# Residue replacements in a nanobody against a YopX family protein

Target, a YopX family protein from Lactiplantibacillus pentosus: MIKFRAWDKVQKVMMVPRDMQTDSDGNIFYVEARSLDGEYDEGDLDVFELEQFTGLTDVNGKDIYEGDILENRKYRSIVKFARGKFLADVVGVISRFDLIGEIHGSKVIGNVHANPELLKG

Starting nanobody, numbered sequentially: QVQLQESGGGLVEAGGSLRLSCLGSGLISSLEAMGWFRQAPGKEREFVASIWTSIDLTNYADSVKGRFTISRDNAKNTVYLQMSSLKPEDTAVYYCAGLSMFEDMVWGQGTQVTVSS

The predicted pose of the binder on its target:
Amino acid sequence: MIKFRAWDKVQKVMMVPRDMQTDSDGNIFYVEARSLDGEYDEGDLDVFELEQFTGLTDVNGKDIYEGDILENRKYRSIVKFARGKFLADVVGVISRFDLIGEIHGSKVIGNVHANPELLKG
Amino acid sequence: QVQLQESGGGLVEAGGSLRLSCLGSGLISSLEAMGWFRQAPGKEREFVASIWTSIDLTNYADSVKGRFTISRDNAKNTVYLQMSSLKPEDTAVYYCAGLSMFEDMVWGQGTQVTVSS
């Protein structure tokens, strides 16, 4: 399933896309989004950071999105999308793993926008 | 299709506690967030609390902060609203709601909460 979360960089709130506009190449260039508490916003990717559902789940069956923070027995990592695939960037060091190799030992503990305190280090 | 069914409403004295439940069925994996609204007689429906399905992110209306707690049991596809220190002004029909991409909000049928003084 293709789905997204939309972090509103201006209002500092996570939202659910209501509508998205794409150009002829399929690139998203405009988003309308809302939250349950009645917040609405619309704009281009200067306003929103889109977080893709990876199609993968953590050890507890929790859906993993781009921007999520994972934790295993050894480290925390941030879910990123680059060069056509999802990656786990280890916090605090220059290490990057394919996400698909990390999911069996990791759990989602937060998100870079909602839980920035989890990135200290 | 997603269906939401509330339960746990009733009559309670001021200062008391009550737990509401919202059971989801159907294509519940499509929901990004779930939450609670309420509507008192003669007033507009207002937001109470929300919780995201995949991250521990909750939000509360100012009027209920510190008194109400929203939580989720993924194994039971159920969202809870634990209400404590209830006041007569909390009297309302409480609605469960769900939000998914590109869709209108999904609503339950509501459960009555009455706080007597």
């Amino acid at each position: 399933m293709i789905k997204f979360r939309a972090w509103d960089k201006v209002q500092k709130v996570m939202m659910v896309p209501r509508d998205m506009q794409t150009d002829s190449d399929g690139n998203i260039f405009y988003v309308e989004a809302r939250s349950l508490d009645g917040e609405y916003d619309e704009g281009d990717l200067d306003v929103f950071e889109l977080e893709q559902f990876t199609g993968l789940t953590d050890v507890n069956g929790k859906d993993i999105y781009e921007g999520d923070i994972l934790e295993n027995r050894k480290y925390r990592s941030i879910v990123k999308f680059a060069r056509g695939k999802f990656l786990a960037d280890v916090v605090g060091v220059i290490s990057r793993f394919d996400l698909i190799g990390e999911i069996h030992g990791s759990k989602v503990i937060g998100n870079v926008h909602a839980n920035p305190e989890l990135l200290k280090g | 299709q997603v269906q939401l069914q509330e339960s746990g409403g009733g009559l309670v004295e001021a200062g008391g506690s009550l737990r509401l439940s919202c059971l989801g069925s159907g294509l519940i994996s499509s929901l990004e967030a779930m939450g609670w609204f309420r509507q008192a007689p003669g007033k507009e429906r207002e937001f109470v609390a929300s919780i995201w399905t995949s991250i521990d992110l909750t939000n509360y209306a100012d009027s209920v902060k510190g008194r109400f707690t929203i939580s989720r049991d993924n194994a039971k596809n159920t969202v809870y609203l634990q209400m404590s220190s209830l006041k007569p002004e909390d009297t309302a029909v409480y609605y469960c709601a769900g939000l998914s991409m590109f869709e209108d909000m999904v609503w339950g049928q509501g459960t009555q909460v009455t706080v007597s003084s």

All structures and binding effects here were computed, not measured.

## Methionine 101 to serine

One would expect the methionine 101 to serine variant to bind more weakly than its parent, the starting nanobody. In CDR3, Met101 had packed against target Lys3, Phe4, Val16 and Pro17. The serine design had no reliable pose, perhaps because it lost that packing.

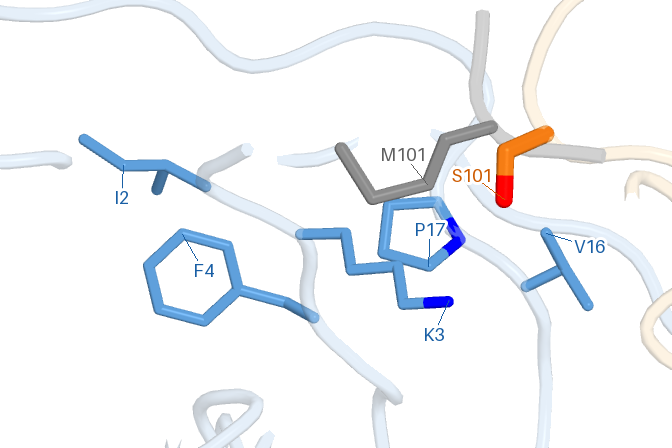
Methionine 101 to serine near target Lys3, Phe4 and Pro17, with the old side chain gray, the new orange and target residues blue. Dashes in these pictures mark polar contacts in a single prediction; the description keeps to bonds found in a majority of the models.

## Glutamate 32 to valine, tryptophan 52 to serine

Once glutamate 32 to valine and tryptophan 52 to serine were in the sequence, predicted affinity was far lower. Glu32 had hydrogen-bonded to target Tyr65, while Trp52 covered target Arg5, Met14, Met15 and Val16. No convincing complex emerged, and either replacement could have been responsible.

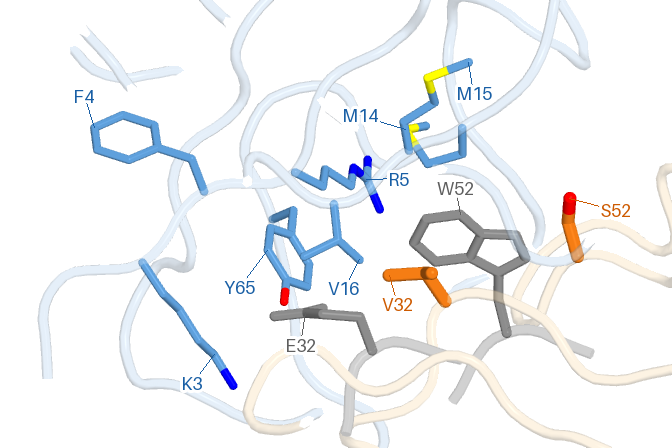
Glutamate 32 to valine and tryptophan 52 to serine near target Arg5, Val16 and Tyr65.

## Glutamate 32 to glutamine, threonine 53 to serine

Predicted binding with glutamate 32 to glutamine and threonine 53 to serine surpassed the parent's. Gln32 stayed against target Val16 and hydrogen-bonded to the backbone of target Phe4 instead of Tyr65. Residue 53 made no steady contact before or after. In CDR3, Phe102 shifted from target Pro17 to Met1 and Lys3.

An amide can donate hydrogen bonds where a carboxylate cannot, which may have helped, but neither replacement was tested alone. This design became the parent.

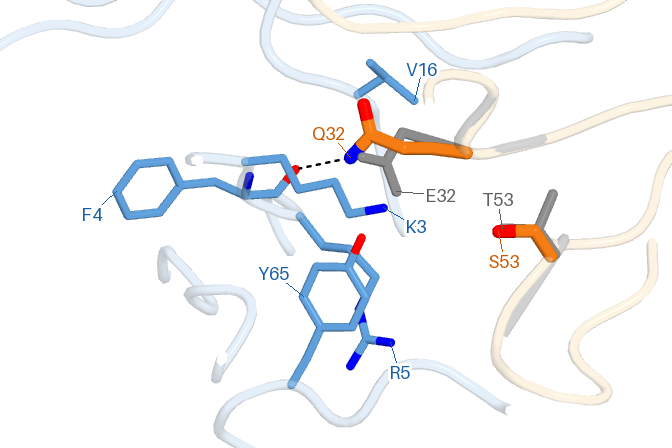
Glutamate 32 to glutamine and threonine 53 to serine near target Phe4, Val16 and Tyr65.

## Glutamine 32 to aspartate

Carrying glutamine 32 to aspartate, the modelled complex appeared less stable than the parent's. Asp32 gained a salt bridge to target Lys3 but lost the bond to the target's Phe4 backbone. Charge pairing apparently did not compensate for the longer, neutral amide.

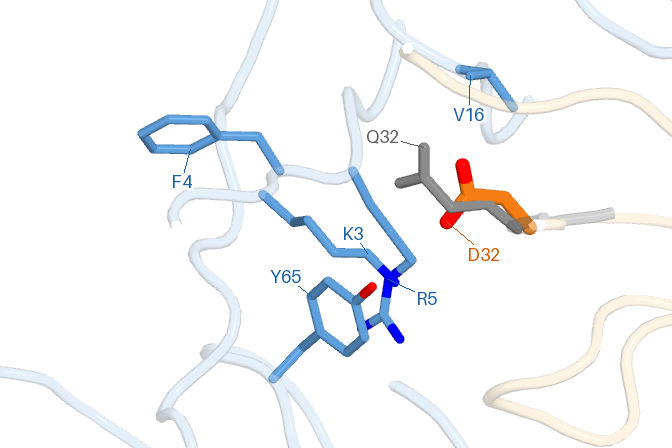
Glutamine 32 to aspartate near target Lys3 and Phe4.

## Leucine 99 to isoleucine, phenylalanine 102 to leucine

According to the model, leucine 99 to isoleucine with phenylalanine 102 to leucine decreased binding. Residue 99 kept target Val16, Arg34 and Leu36 but lost Ser35, and residue 102 kept target Met1 but lost Lys3. Both stayed hydrophobic, so shape probably mattered at one or both sites.

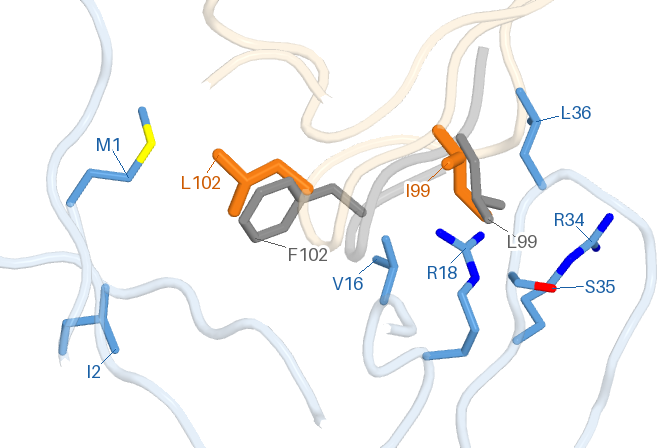
Leucine 99 to isoleucine and phenylalanine 102 to leucine near target Met1, Ser35 and Leu36.

## Methionine 101 to glutamine, methionine 105 to isoleucine

One would expect the design with methionine 101 to glutamine and methionine 105 to isoleucine to bind about as tightly as the parent. Gln101 hydrogen-bonded to the target's Phe4 backbone but lost Val16, while Ile105 only grazed target Leu36, where methionine had packed. Gains and losses may have cancelled, and the parent was retained.

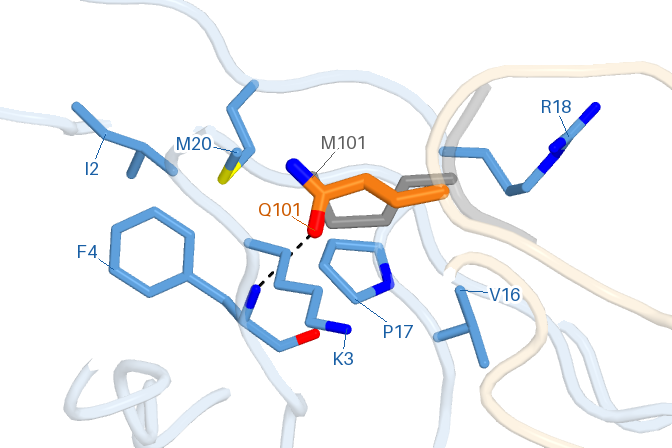
Methionine 101 to glutamine near target Phe4 and Val16.

## Leucine 57 to threonine, glutamate 103 to aspartate

Once leucine 57 to threonine and glutamate 103 to aspartate were introduced, computed affinity fell steeply. Leu57 had rested on target Ala114, and the Glu103 backbone had bonded to target Arg18. Both side chains became shorter, but without a dependable pose the cause remained unclear.

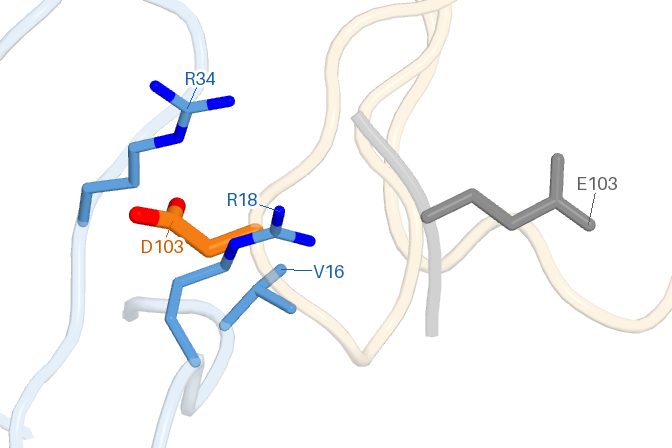
Glutamate 103 to aspartate, overlaid on the parent's pose near target Arg18 and Arg34.

## Phenylalanine 102 to tryptophan

Predicted binding by the phenylalanine 102 to tryptophan variant resembled the parent's. The larger ring traded target Met1 and Lys3 for packing and a backbone hydrogen bond at target Ile2. The exchange seemed even, and it was not kept.

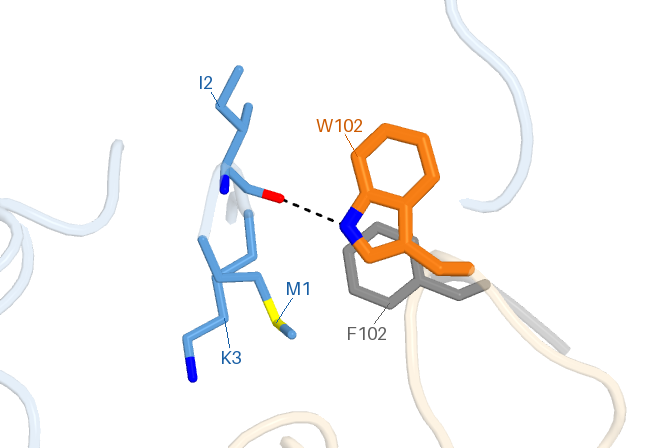
Phenylalanine 102 to tryptophan near target Met1, Ile2 and Lys3.

## Serine 54 to isoleucine

With serine 54 to isoleucine, the modelled complex appeared far less stable. Ser54 had hydrogen-bonded to target Arg5 beside Asp63 and Tyr65. The variant could not be placed reliably, suggesting that this polar site suited a small hydroxyl better than a branched hydrocarbon.

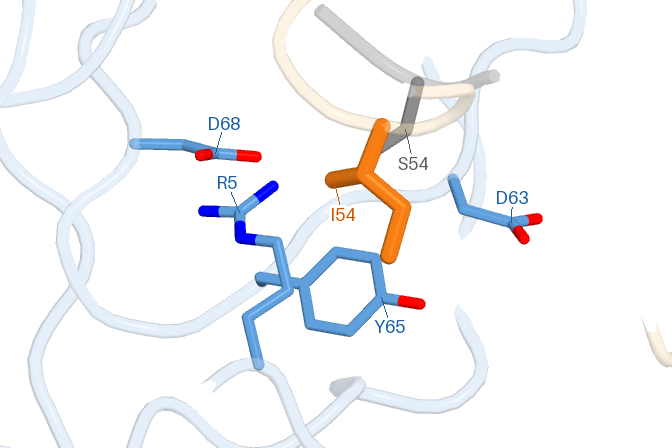
Serine 54 to isoleucine, overlaid on the parent's pose near target Arg5, Asp63 and Tyr65.

## Glycine 35 to serine

According to the model, glycine 35 to serine greatly decreased binding. Gly35 had only brushed target Leu36, too little contact to explain why the pose became uncertain. Even a small side chain may have crowded this spot.

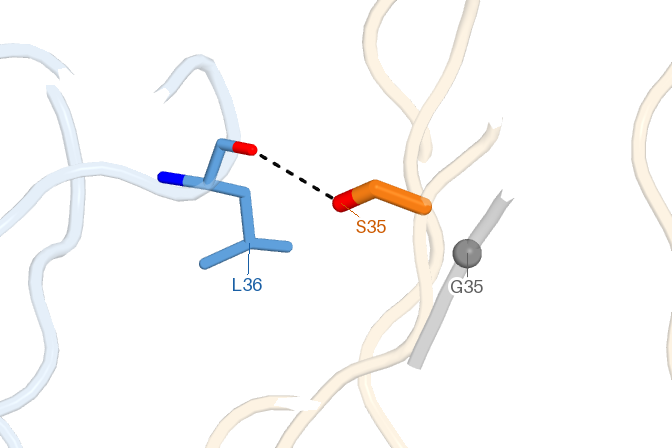
Glycine 35 to serine near target Leu36.

## Glutamine 32 to phenylalanine

One would expect the glutamine 32 to phenylalanine variant to bind more weakly than the parent. The ring touched target Lys3, Phe4, Arg5, Val16 and Tyr65 but could not reproduce glutamine's bond to the Phe4 backbone. As with aspartate, new contacts apparently failed to replace that bond.

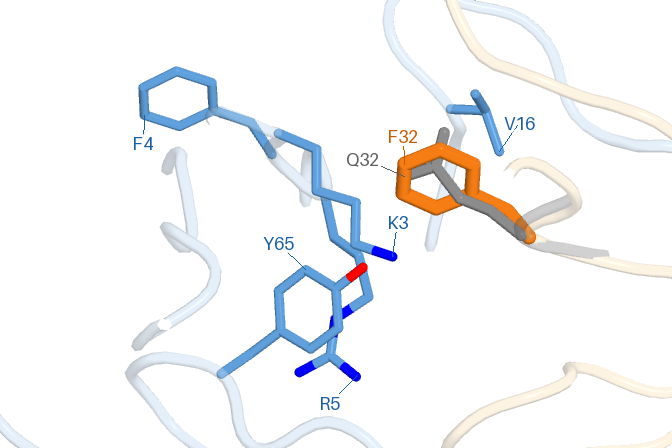
Glutamine 32 to phenylalanine near target Phe4, Arg5 and Tyr65.

## Asparagine 59 to leucine

Once asparagine 59 to leucine was in place, predicted affinity was much lower. Asn59 had hydrogen-bonded to target Asp37. Leucine, similar in size but nonpolar, gave no trustworthy pose, plausibly because it left that carboxylate without its partner.

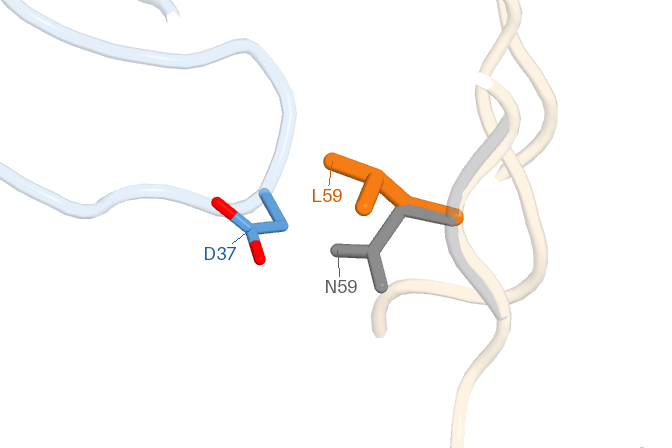
Asparagine 59 to leucine, overlaid on the parent's pose near target Asp37.

## Tryptophan 52 to alanine, leucine 99 to phenylalanine

Computed binding with tryptophan 52 to alanine and leucine 99 to phenylalanine trailed far behind the parent's. Both original residues had packed against target Val16 and nearby strand residues. No clear pose remained. Alanine may have left a cavity, phenylalanine may have clashed, or both.

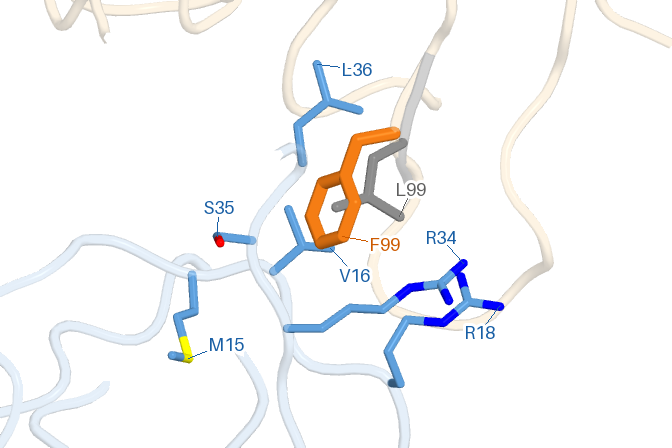
Leucine 99 to phenylalanine, overlaid on the parent's pose near target Val16 and Leu36.

## Methionine 105 to isoleucine

Carrying methionine 105 to isoleucine alone, the modelled complex appeared more stable, and this design became the parent. Both side chains packed against target Leu36, though the stiffer isoleucine may have fitted better. Elsewhere, Phe102 regained its backbone bond with target Pro17, and Gln32 bonded to target Tyr65. In hindsight, Gln101 had probably offset this benefit in the earlier pair.

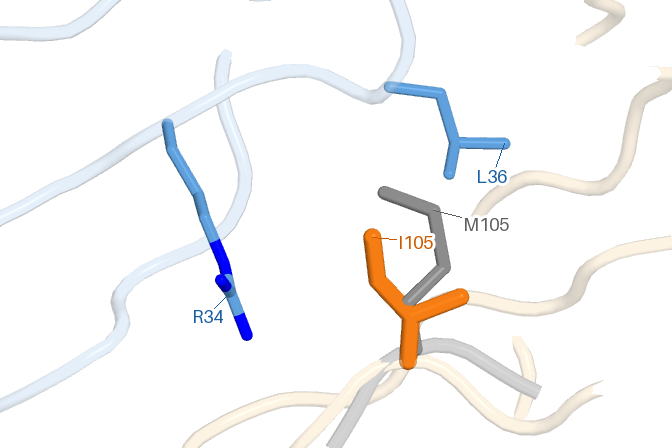
Methionine 105 to isoleucine near target Arg34 and Leu36.

## Aspartate 56 to glycine

According to the model, aspartate 56 to glycine sharply decreased binding. Asp56 had formed a salt bridge with target Lys62. Glycine removed the charge and added backbone freedom, and either change might have left the pose unresolved.

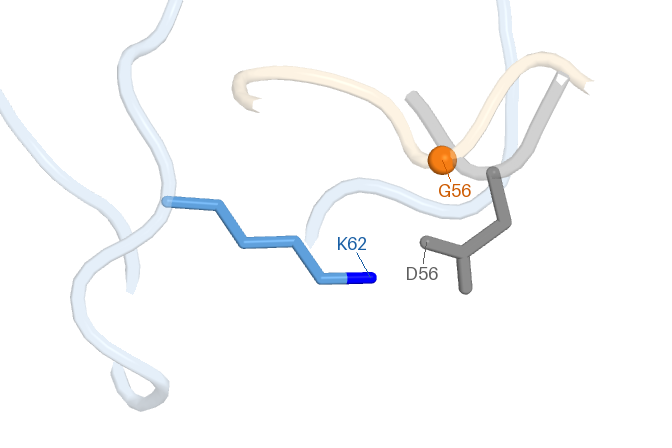
Aspartate 56 to glycine near target Lys62.

## Aspartate 56 to isoleucine

One would expect the aspartate 56 to isoleucine variant to bind about as tightly as the parent. The salt bridge vanished, but the Ile56 backbone bonded to target Asn115, and binder Ile55 gained packing against target Arg5 and Met14. Flexibility thus seemed a likelier explanation than lost charge for the glycine result. The parent kept Asp56.

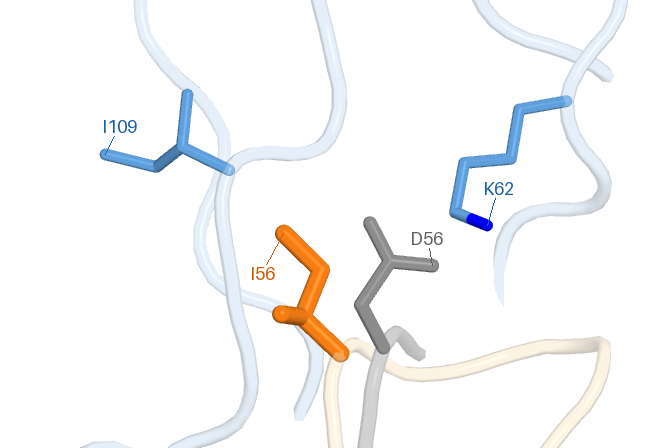
Aspartate 56 to isoleucine near target Lys62 and Ile109.

## Leucine 57 to arginine

Once leucine 57 to arginine was in the sequence, predicted affinity was far lower. In this parent, Leu57 only skimmed target Met14, so lost contacts explained little. Arginine yielded no credible pose, perhaps because a long, charged side chain was hard to accommodate.

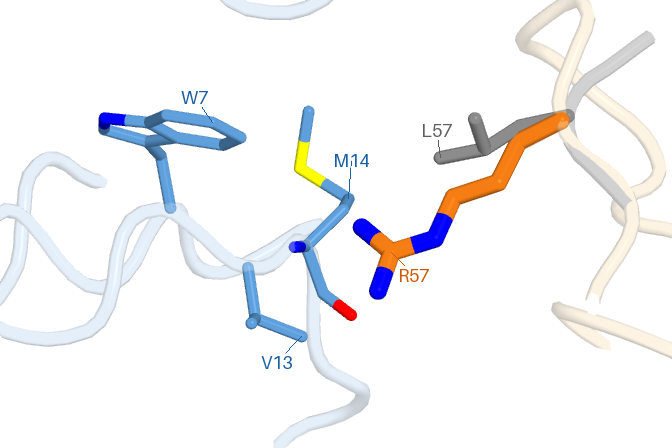
Leucine 57 to arginine, overlaid on the parent's pose near target Trp7, Val13 and Met14.

## Alanine 33 to valine, methionine 101 to serine

Predicted binding with alanine 33 to valine and methionine 101 to serine surpassed the parent's, and both were kept. Val33 packed against target Leu36, which alanine had hardly reached. Ser101 gave up target Pro17 but kept Lys3 and hydrogen-bonded to the Phe4 backbone. Binder Asp56 lost its salt bridge.

Ser101 had fared worse in the starting nanobody. Valine or the intervening replacements may have changed its setting, or valine may simply have outweighed its cost.

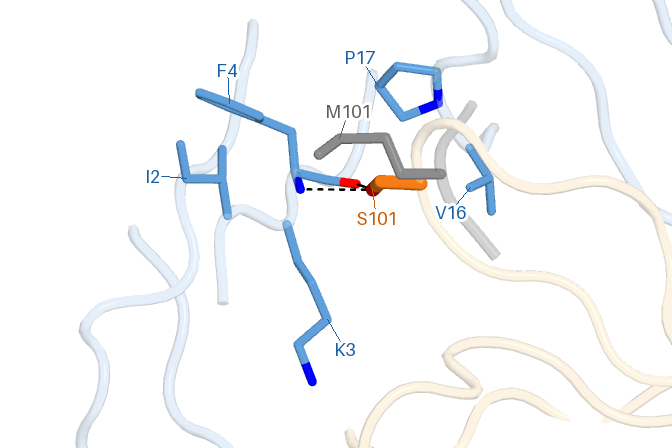
Methionine 101 to serine near target Lys3, Phe4 and Pro17.

## The resulting nanobody

Best design overall: QVQLQESGGGLVEAGGSLRLSCLGSGLISSLQVMGWFRQAPGKEREFVASIWSSIDLTNYADSVKGRFTISRDNAKNTVYLQMSSLKPEDTAVYYCAGLSSFEDIVWGQGTQVTVSS

It carried Gln32, Val33, Ser53, Ser101 and Ile105, had a confidently modelled interface, and was predicted to bind far better than the start.

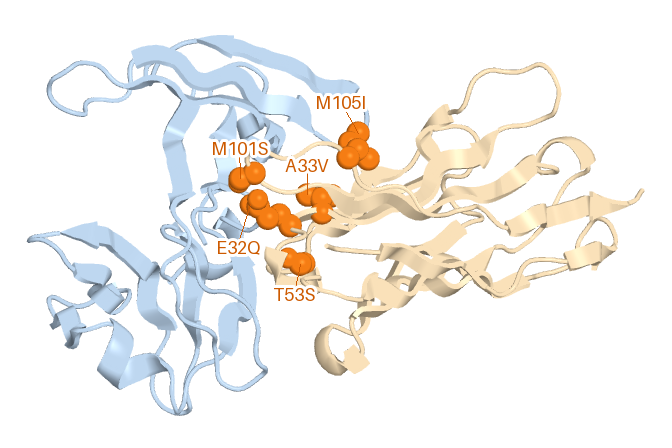
The final complex, with the target pale blue, the binder pale orange and side chains that differ from the start as orange spheres.

## What the predictions favored

The predictions favored hydrophobic cover for target Leu36, supplied by binder Val33, Phe37, Phe47, Leu99 and Ile105. They also favored aromatic rings against the target's strands, with binder Trp52 over Arg5 and Met14 to Val16, and binder Phe102 along Pro17 to Met20.

The preferred polar contacts were a neutral amide at binder position 32 for the target's Phe4 backbone, a small hydroxyl at 54 for target Arg5, and an amide at 59 for target Asp37. Serine at 101 also reached the Phe4 backbone, but appeared in an improved design only alongside other replacements.

The models argued against aspartate or phenylalanine at binder position 32, hydrocarbons at 54 and 59, enlarging Gly35, and arginine at 57. Shrinking Trp52 also looked risky, though it was tested only in pairs. At position 56, the salt bridge appeared dispensable, but glycine was best avoided.